The antibody covered a largely charged surface of its target, a bacterial sugar-phosphate isomerase of the RpiB/LacA/LacB family. The patch centred on a glycine-containing loop and the helix that follows it, where small hydrophobic side chains lay among arginines and acidic residues.

Target sequence: MKIAIGNDHAGVDLKEKVADFLKGKGYEVENVGTDTKESVDYPDIARKVAKLVNDKECEFGIVICGTGIGISIAANKVPGIRCALCHNSFTAKLSRLHNNSNVLSLGARVIGDELALDIVDAYLTTDFEGGRHARRVDKIEEC

Starting antibody Fv: VH: QVQLQHSGGGLEQPGGSLRISCAASGFTAGFYYDSWVRQAPGKGLQWVSTIYNNGTSAHYADSVRGRFTVSRDTSKNMVYLQMNSLRVEDTALYYCVKTQYGKEFWGQGTLVTVSS VL: DIQMTQSPATLSVSPGETVTLSCRASQSIGDDVAWYRHKAGQAPMILVSGASTRHSGAPARFSGSGYGTEFTLTITSLQSEDFAVYYCLQYDGSPETFGQGTKVEVK

HC and LC mark the binder's heavy and light chains, each numbered sequentially rather than by an antibody scheme. All structures and binding outcomes here were computed, and none was measured in an assay. Each step edited the best design so far, called the parent.

## Step 1: HC positions 31, 33 and 57

The edits were HC Phe31 to His and HC Tyr33 to Gln in CDR-H1, plus HC Ser57 to Asn in CDR-H2. The phenylalanine had rested on target Val137, Asp138 and Glu141, the tyrosine on Ala134, and the serine had hydrogen-bonded to Asp127. Carrying these edits, the binder was impaired in predicted binding, and the parent stayed. Both CDR-H1 positions loosened against the helix, suggesting a cost from reduced aromatic packing, though neither edit was tested alone.

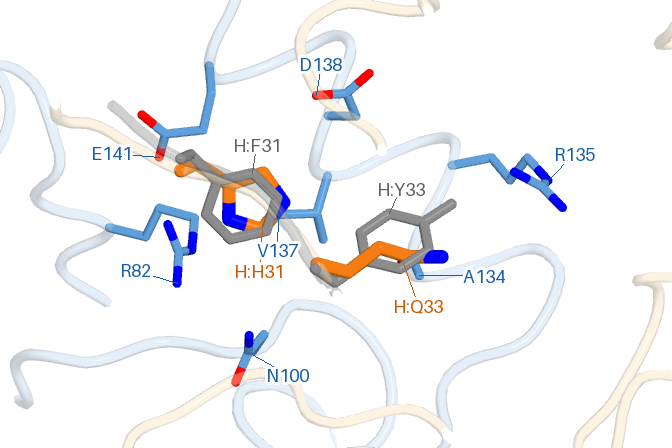
HC Phe31 to His and HC Tyr33 to Gln are shown near target Ala134, Val137 and Glu141, with old side chains gray, new ones orange and target residues blue. These views use one predicted model apiece and draw its polar contacts as dashes; only those that persist from model to model count as bonds in the text.

## Step 2: HC positions 54, 57 and 101

This step combined HC Asn54 to Thr, HC Ser57 to Gly and, in CDR-H3, HC Tyr101 to Glu. The asparagine had grazed target Lys56 and Glu59, the serine had bonded to Asp127, and the tyrosine had lain against Glu141 and Glu142. With the parent as baseline, the combination lowered predicted affinity and was dropped. HC Thr54 met target Lys56, but HC Gly57 made no lasting contact and HC Glu101 lost target Glu141. Placing a carboxylate beside acidic residues may have contributed.

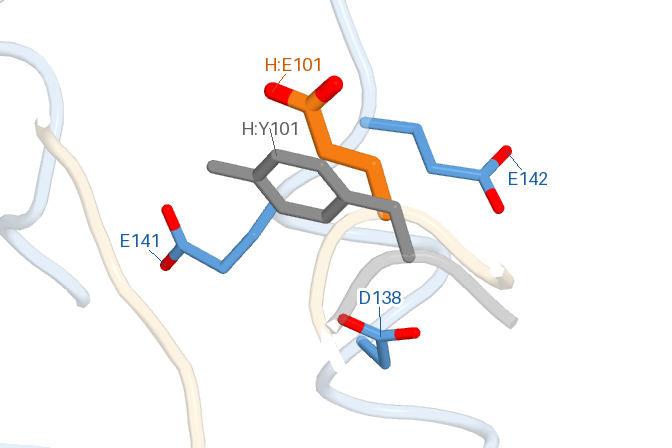
HC Tyr101 to Glu is shown beside target Asp138, Glu141 and Glu142.

## Step 3: HC position 102

HC Gly102 to Leu changed a CDR-H3 residue whose backbone hydrogen-bonded to target Asp138. The edit appeared detrimental to modelled binding and was discarded. Leucine kept that bond and added packing against target Asp138 and Lys139, while HC Thr56 lost its bond to target Glu59. The extra bulk may have shifted how the antibody sat.

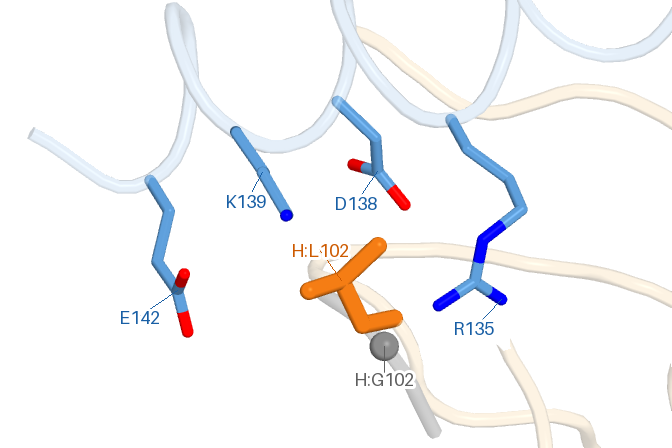
HC Gly102 to Leu is shown near target Asp138 and Lys139.

## Step 4: HC position 56

HC Thr56 to Val replaced a CDR-H2 hydroxyl that had hydrogen-bonded to target Glu59. With valine, predicted binding fell below that of the parent, which was retained. Valine touched target Met1, Glu59 and Phe60, but these contacts apparently did not compensate for the polar interaction.

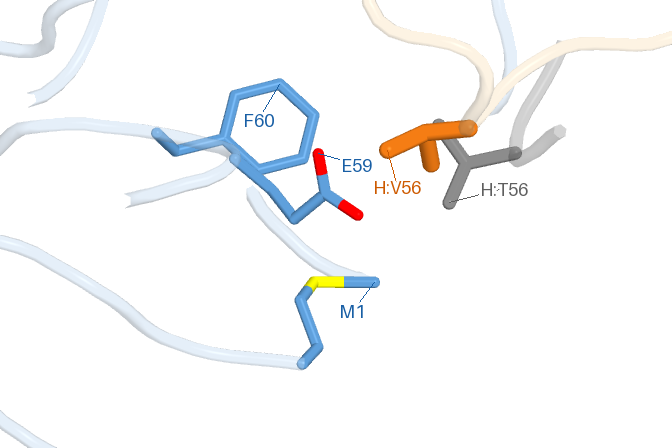
HC Thr56 to Val is shown with target Met1, Glu59 and Phe60.

## Step 5: HC positions 33 and 57, LC position 96

HC Tyr33 to Gln and HC Ser57 to Trp accompanied LC Glu96 to Gly in CDR-L3. The old residues had contacted target Ala134, Asp127 and, faintly, Gly131, respectively. Against the parent, the set lowered computed affinity and was rejected. HC Gln33 scarcely reached its partner, LC Gly96 lost touch, and HC Trp57 lay against target Asp127, bonding through its own backbone. Hydrogen bonds rearranged across CDR-H2, and no single edit could be blamed.

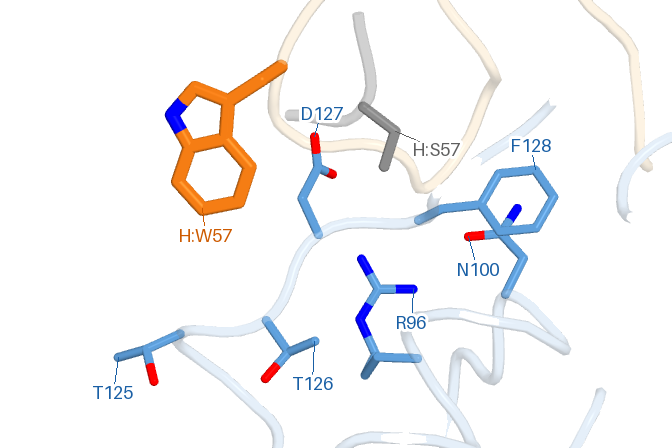
HC Ser57 to Trp is shown near target Asp127 and Phe128.

## Step 6: HC position 57

HC Ser57 to Asn, now alone, replaced the serine bonded to target Asp127. It appeared inconsequential for predicted binding, so serine stayed. Asparagine instead touched target Phe128 and hydrogen-bonded to its backbone, plausibly an even trade. This pointed to the CDR-H1 edits as the likelier cause of the decline in step 1.

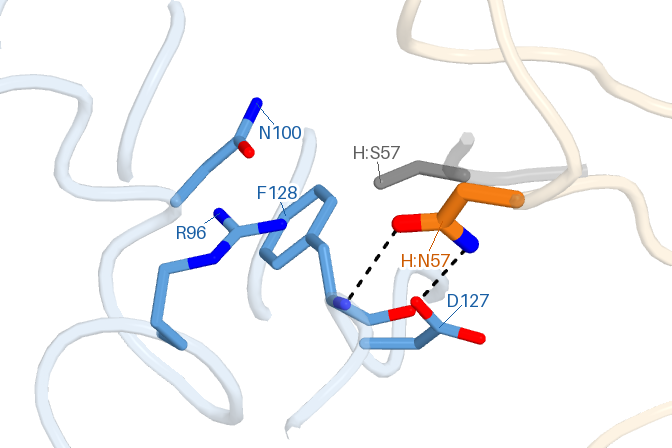
HC Ser57 to Asn is shown beside target Asp127 and Phe128.

## Step 7: HC position 99

HC Thr99 to Pro altered a CDR-H3 residue that only brushed target Asp138. Carrying proline, the binder was severely impaired in predicted binding, and the parent stood. The local contact remained faint, but HC Phe31 lost its packing on the helix, while LC Glu96 gained a salt bridge to target Arg135. Proline restricts the backbone and lacks an amide hydrogen, so it may have disturbed the surrounding loops.

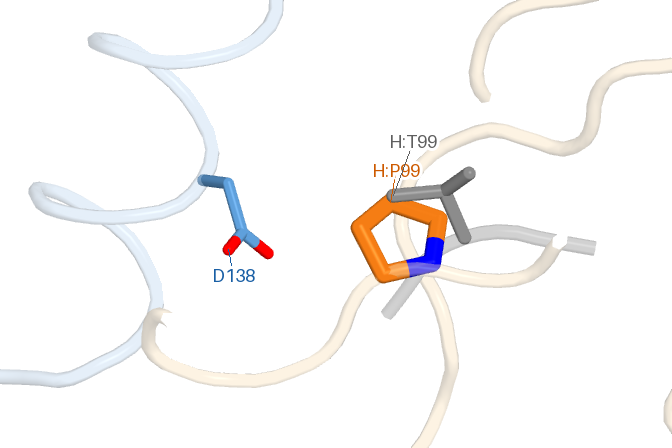
HC Thr99 to Pro is shown with target Asp138.

## Step 8: HC positions 54 and 55, LC position 92

The edits were HC Asn54 to Gln, HC Gly55 to Pro and LC Asp92 to Glu. The two CDR-H2 residues had made little or no contact, while the CDR-L3 aspartate formed a salt bridge with target Arg132. Relative to the parent, the trio raised predicted affinity and was carried forward.

HC Gln54 hydrogen-bonded to target Asn54 and the Gly80 backbone, and through its own backbone to Arg82 and Asn102. HC Pro55 nestled against target Glu59, Phe60 and Asn102. LC Glu92 kept the salt bridge and added backbone bonds to the same arginine. Together these gains presumably outweighed the side-chain bonds lost by HC Asn53 and HC Thr56.

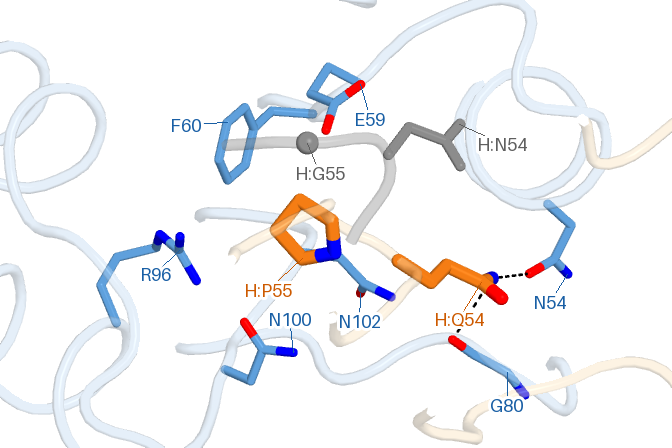
HC Asn54 to Gln and HC Gly55 to Pro are shown near target Asn54, Glu59, Phe60 and Asn102, with the old binder laid onto the new pose.

## Step 9: HC position 57

HC Ser57 to Tyr put a ring in place of the small side chain bonded to target Asp127. It appeared strongly detrimental to computed binding and was discarded. Tyrosine still bonded to that aspartate, but HC Tyr52 and HC Gln54 lost bonds to the backbones of target Gly131 and Gly80, respectively. Its size may have displaced CDR-H2, consistent with the earlier tolerance of the smaller asparagine.

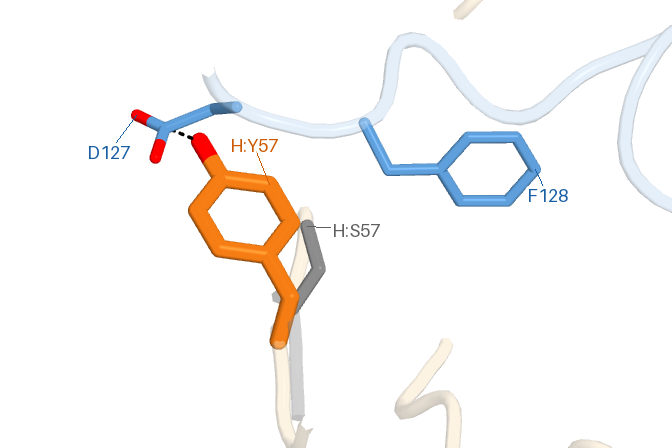
HC Ser57 to Tyr is shown with target Asp127 and Phe128.

## Step 10: HC position 55

HC Pro55 to Gln removed the ring seated against target Glu59, Phe60 and Asn102. The resulting binder was predicted to bind more weakly than the parent, so proline remained. Glutamine made bonds to target Glu59 and Arg96, but neighbouring HC Gln54 lost those to target Asn54, Gly80 and Arg82. Proline's rigidity probably helped to shape this loop.

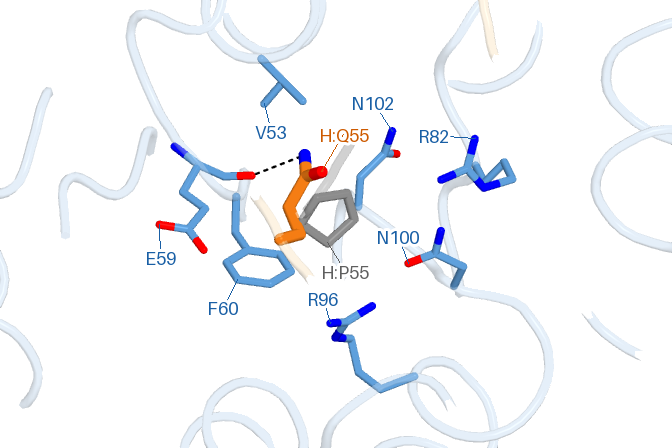
HC Pro55 to Gln is shown near target Glu59, Phe60 and Arg96.

## Step 11: HC position 52

HC Tyr52 to Trp enlarged a CDR-H2 residue that covered target Phe128, Gly130 and Ala134 and bonded to the Gly131 backbone. The edit kept predicted affinity near baseline, and tyrosine stayed. Tryptophan preserved the packing without the hydrogen bond, suggesting that aromatic coverage mattered more.

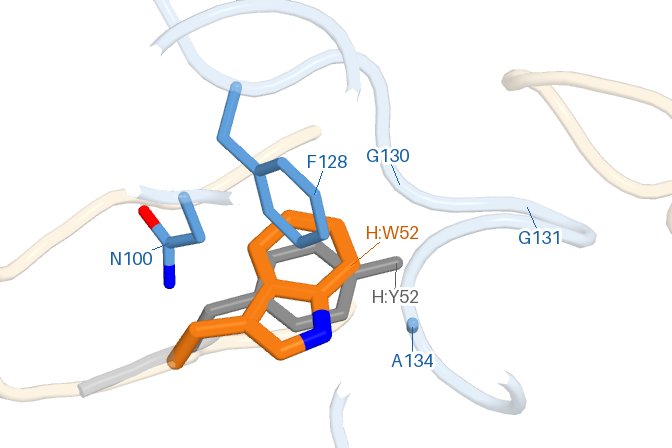
HC Tyr52 to Trp is shown with target Phe128, Gly130, Gly131 and Ala134.

## Step 12: HC position 31

HC Phe31 to Tyr added a hydroxyl to the ring lying on target Val137, Asp138 and Glu141. It appeared beneficial to modelled binding, and this design became the parent. The ring kept the same partners, while HC Asn53 gained a hydrogen bond to target Lys56. The local contacts did not explain the gain, which may have been indirect.

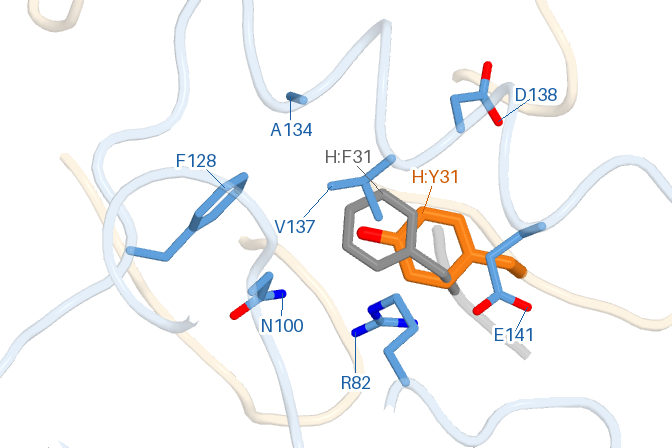
HC Phe31 to Tyr is shown against target Val137, Asp138 and Glu141.

## Step 13: HC position 99

HC Thr99 to Trp replaced the threonine that lightly touched target Asp138. Carrying tryptophan, the binder was improved in predicted binding and became the parent. The indole packed against target Arg135 and Asp138 and hydrogen-bonded to the latter. It likely filled unused space, outweighing the lost salt bridge between HC Glu104 and target Arg135.

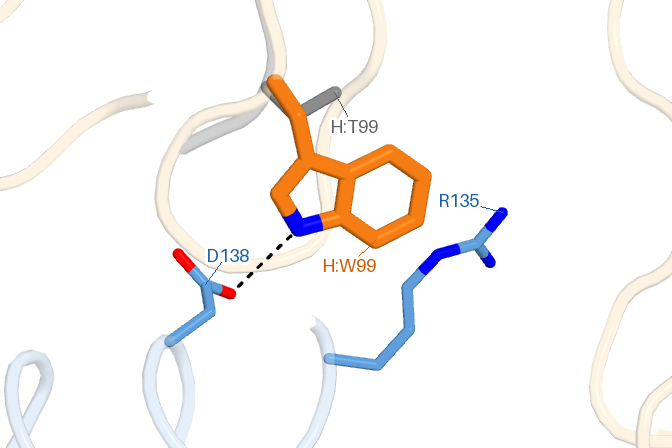
HC Thr99 to Trp is shown with target Arg135 and Asp138.

## Step 14: HC position 54

HC Gln54 to Tyr changed a residue bonded to target Asn54, Arg82 and Asn102. Computed affinity stayed about level with the parent's, and glutamine was retained. Tyrosine kept only the backbone bond to target Arg82 but leaned on Lys56, which lost its bond to HC Asn53. HC Pro55 also engaged target Asn100, so gains and losses seemingly balanced.

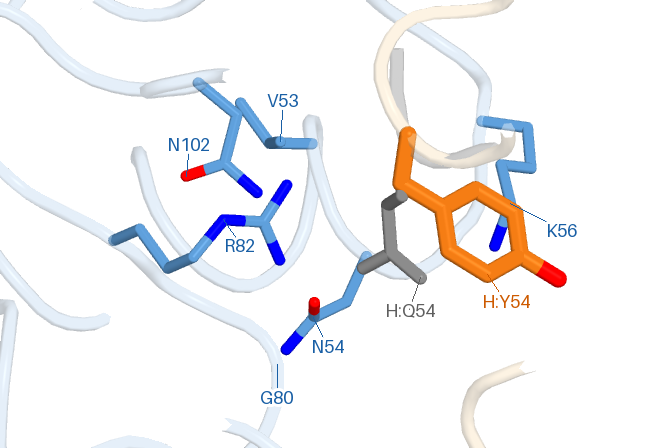
HC Gln54 to Tyr is shown near target Asn54, Lys56 and Arg82.

## Step 15: HC position 31

HC Tyr31 to Phe removed the hydroxyl from the ring covering target Val137, Asp138 and Glu141. The reversal appeared detrimental to predicted binding, so tyrosine stayed. Packing persisted, but the bond from HC Asn53 to target Lys56 disappeared, mirroring step 12 and supporting an indirect role for the hydroxyl.

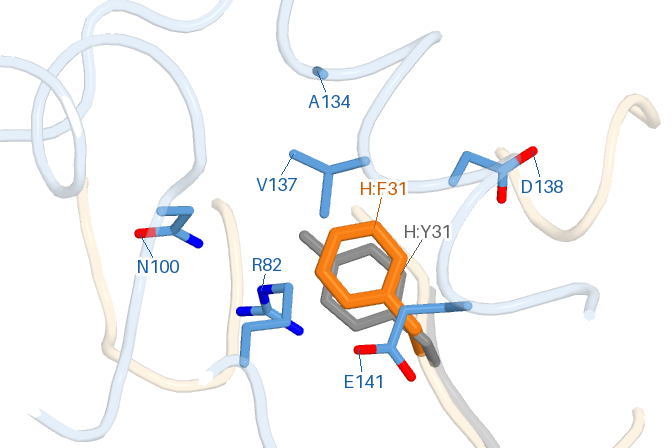
HC Tyr31 to Phe is shown against target Val137, Asp138 and Glu141.

## Step 16: LC position 49

LC Ser49 to Asp added charge at a framework position that just reached target Arg135. With this edit, the binder was essentially unchanged in predicted binding, and the parent was kept. Aspartate formed a salt bridge with the arginine, perhaps only repaying the cost of stripping water from both charges.

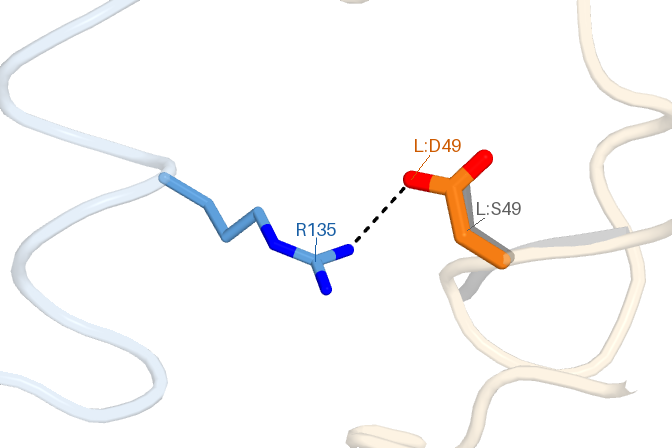
LC Ser49 to Asp is shown beside target Arg135.

## The resulting design

The best design came from step 13 and was predicted to bind far better than the start. It carried HC Phe31 to Tyr, HC Asn54 to Gln, HC Gly55 to Pro, HC Thr99 to Trp and LC Asp92 to Glu.

Final antibody Fv: VH: QVQLQHSGGGLEQPGGSLRISCAASGFTAGYYYDSWVRQAPGKGLQWVSTIYNQPTSAHYADSVRGRFTVSRDTSKNMVYLQMNSLRVEDTALYYCVKWQYGKEFWGQGTLVTVSS VL: DIQMTQSPATLSVSPGETVTLSCRASQSIGDDVAWYRHKAGQAPMILVSGASTRHSGAPARFSGSGYGTEFTLTITSLQSEDFAVYYCLQYEGSPETFGQGTKVEVK

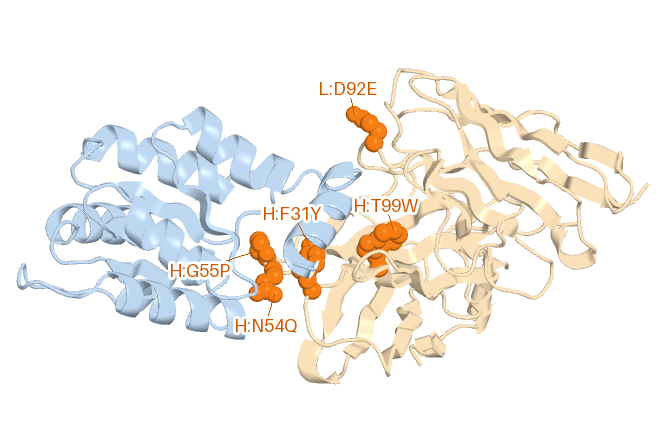
The whole final complex is shown with the target pale blue, the binder pale orange and the changed side chains as orange spheres.

The predictions favored aromatic side chains along the target's helix and preceding loop: tyrosine at HC 31, tryptophan at HC 99, and either at HC 52, supported by HC Tyr33, HC Tyr101 and LC Tyr91. In CDR-H2 they favored proline at HC 55, glutamine or tyrosine at HC 54, and a small polar residue at HC 57. An acidic residue at LC 92 held target Arg132, while the CDR-H3 backbone held target Asp138.

They argued most strongly against proline at HC 99 and tyrosine at HC 57, and also against leucine at HC 102 and valine at HC 56. Added contacts alone were a poor guide, since several edits gained them locally while the interface loosened elsewhere and predicted binding fell.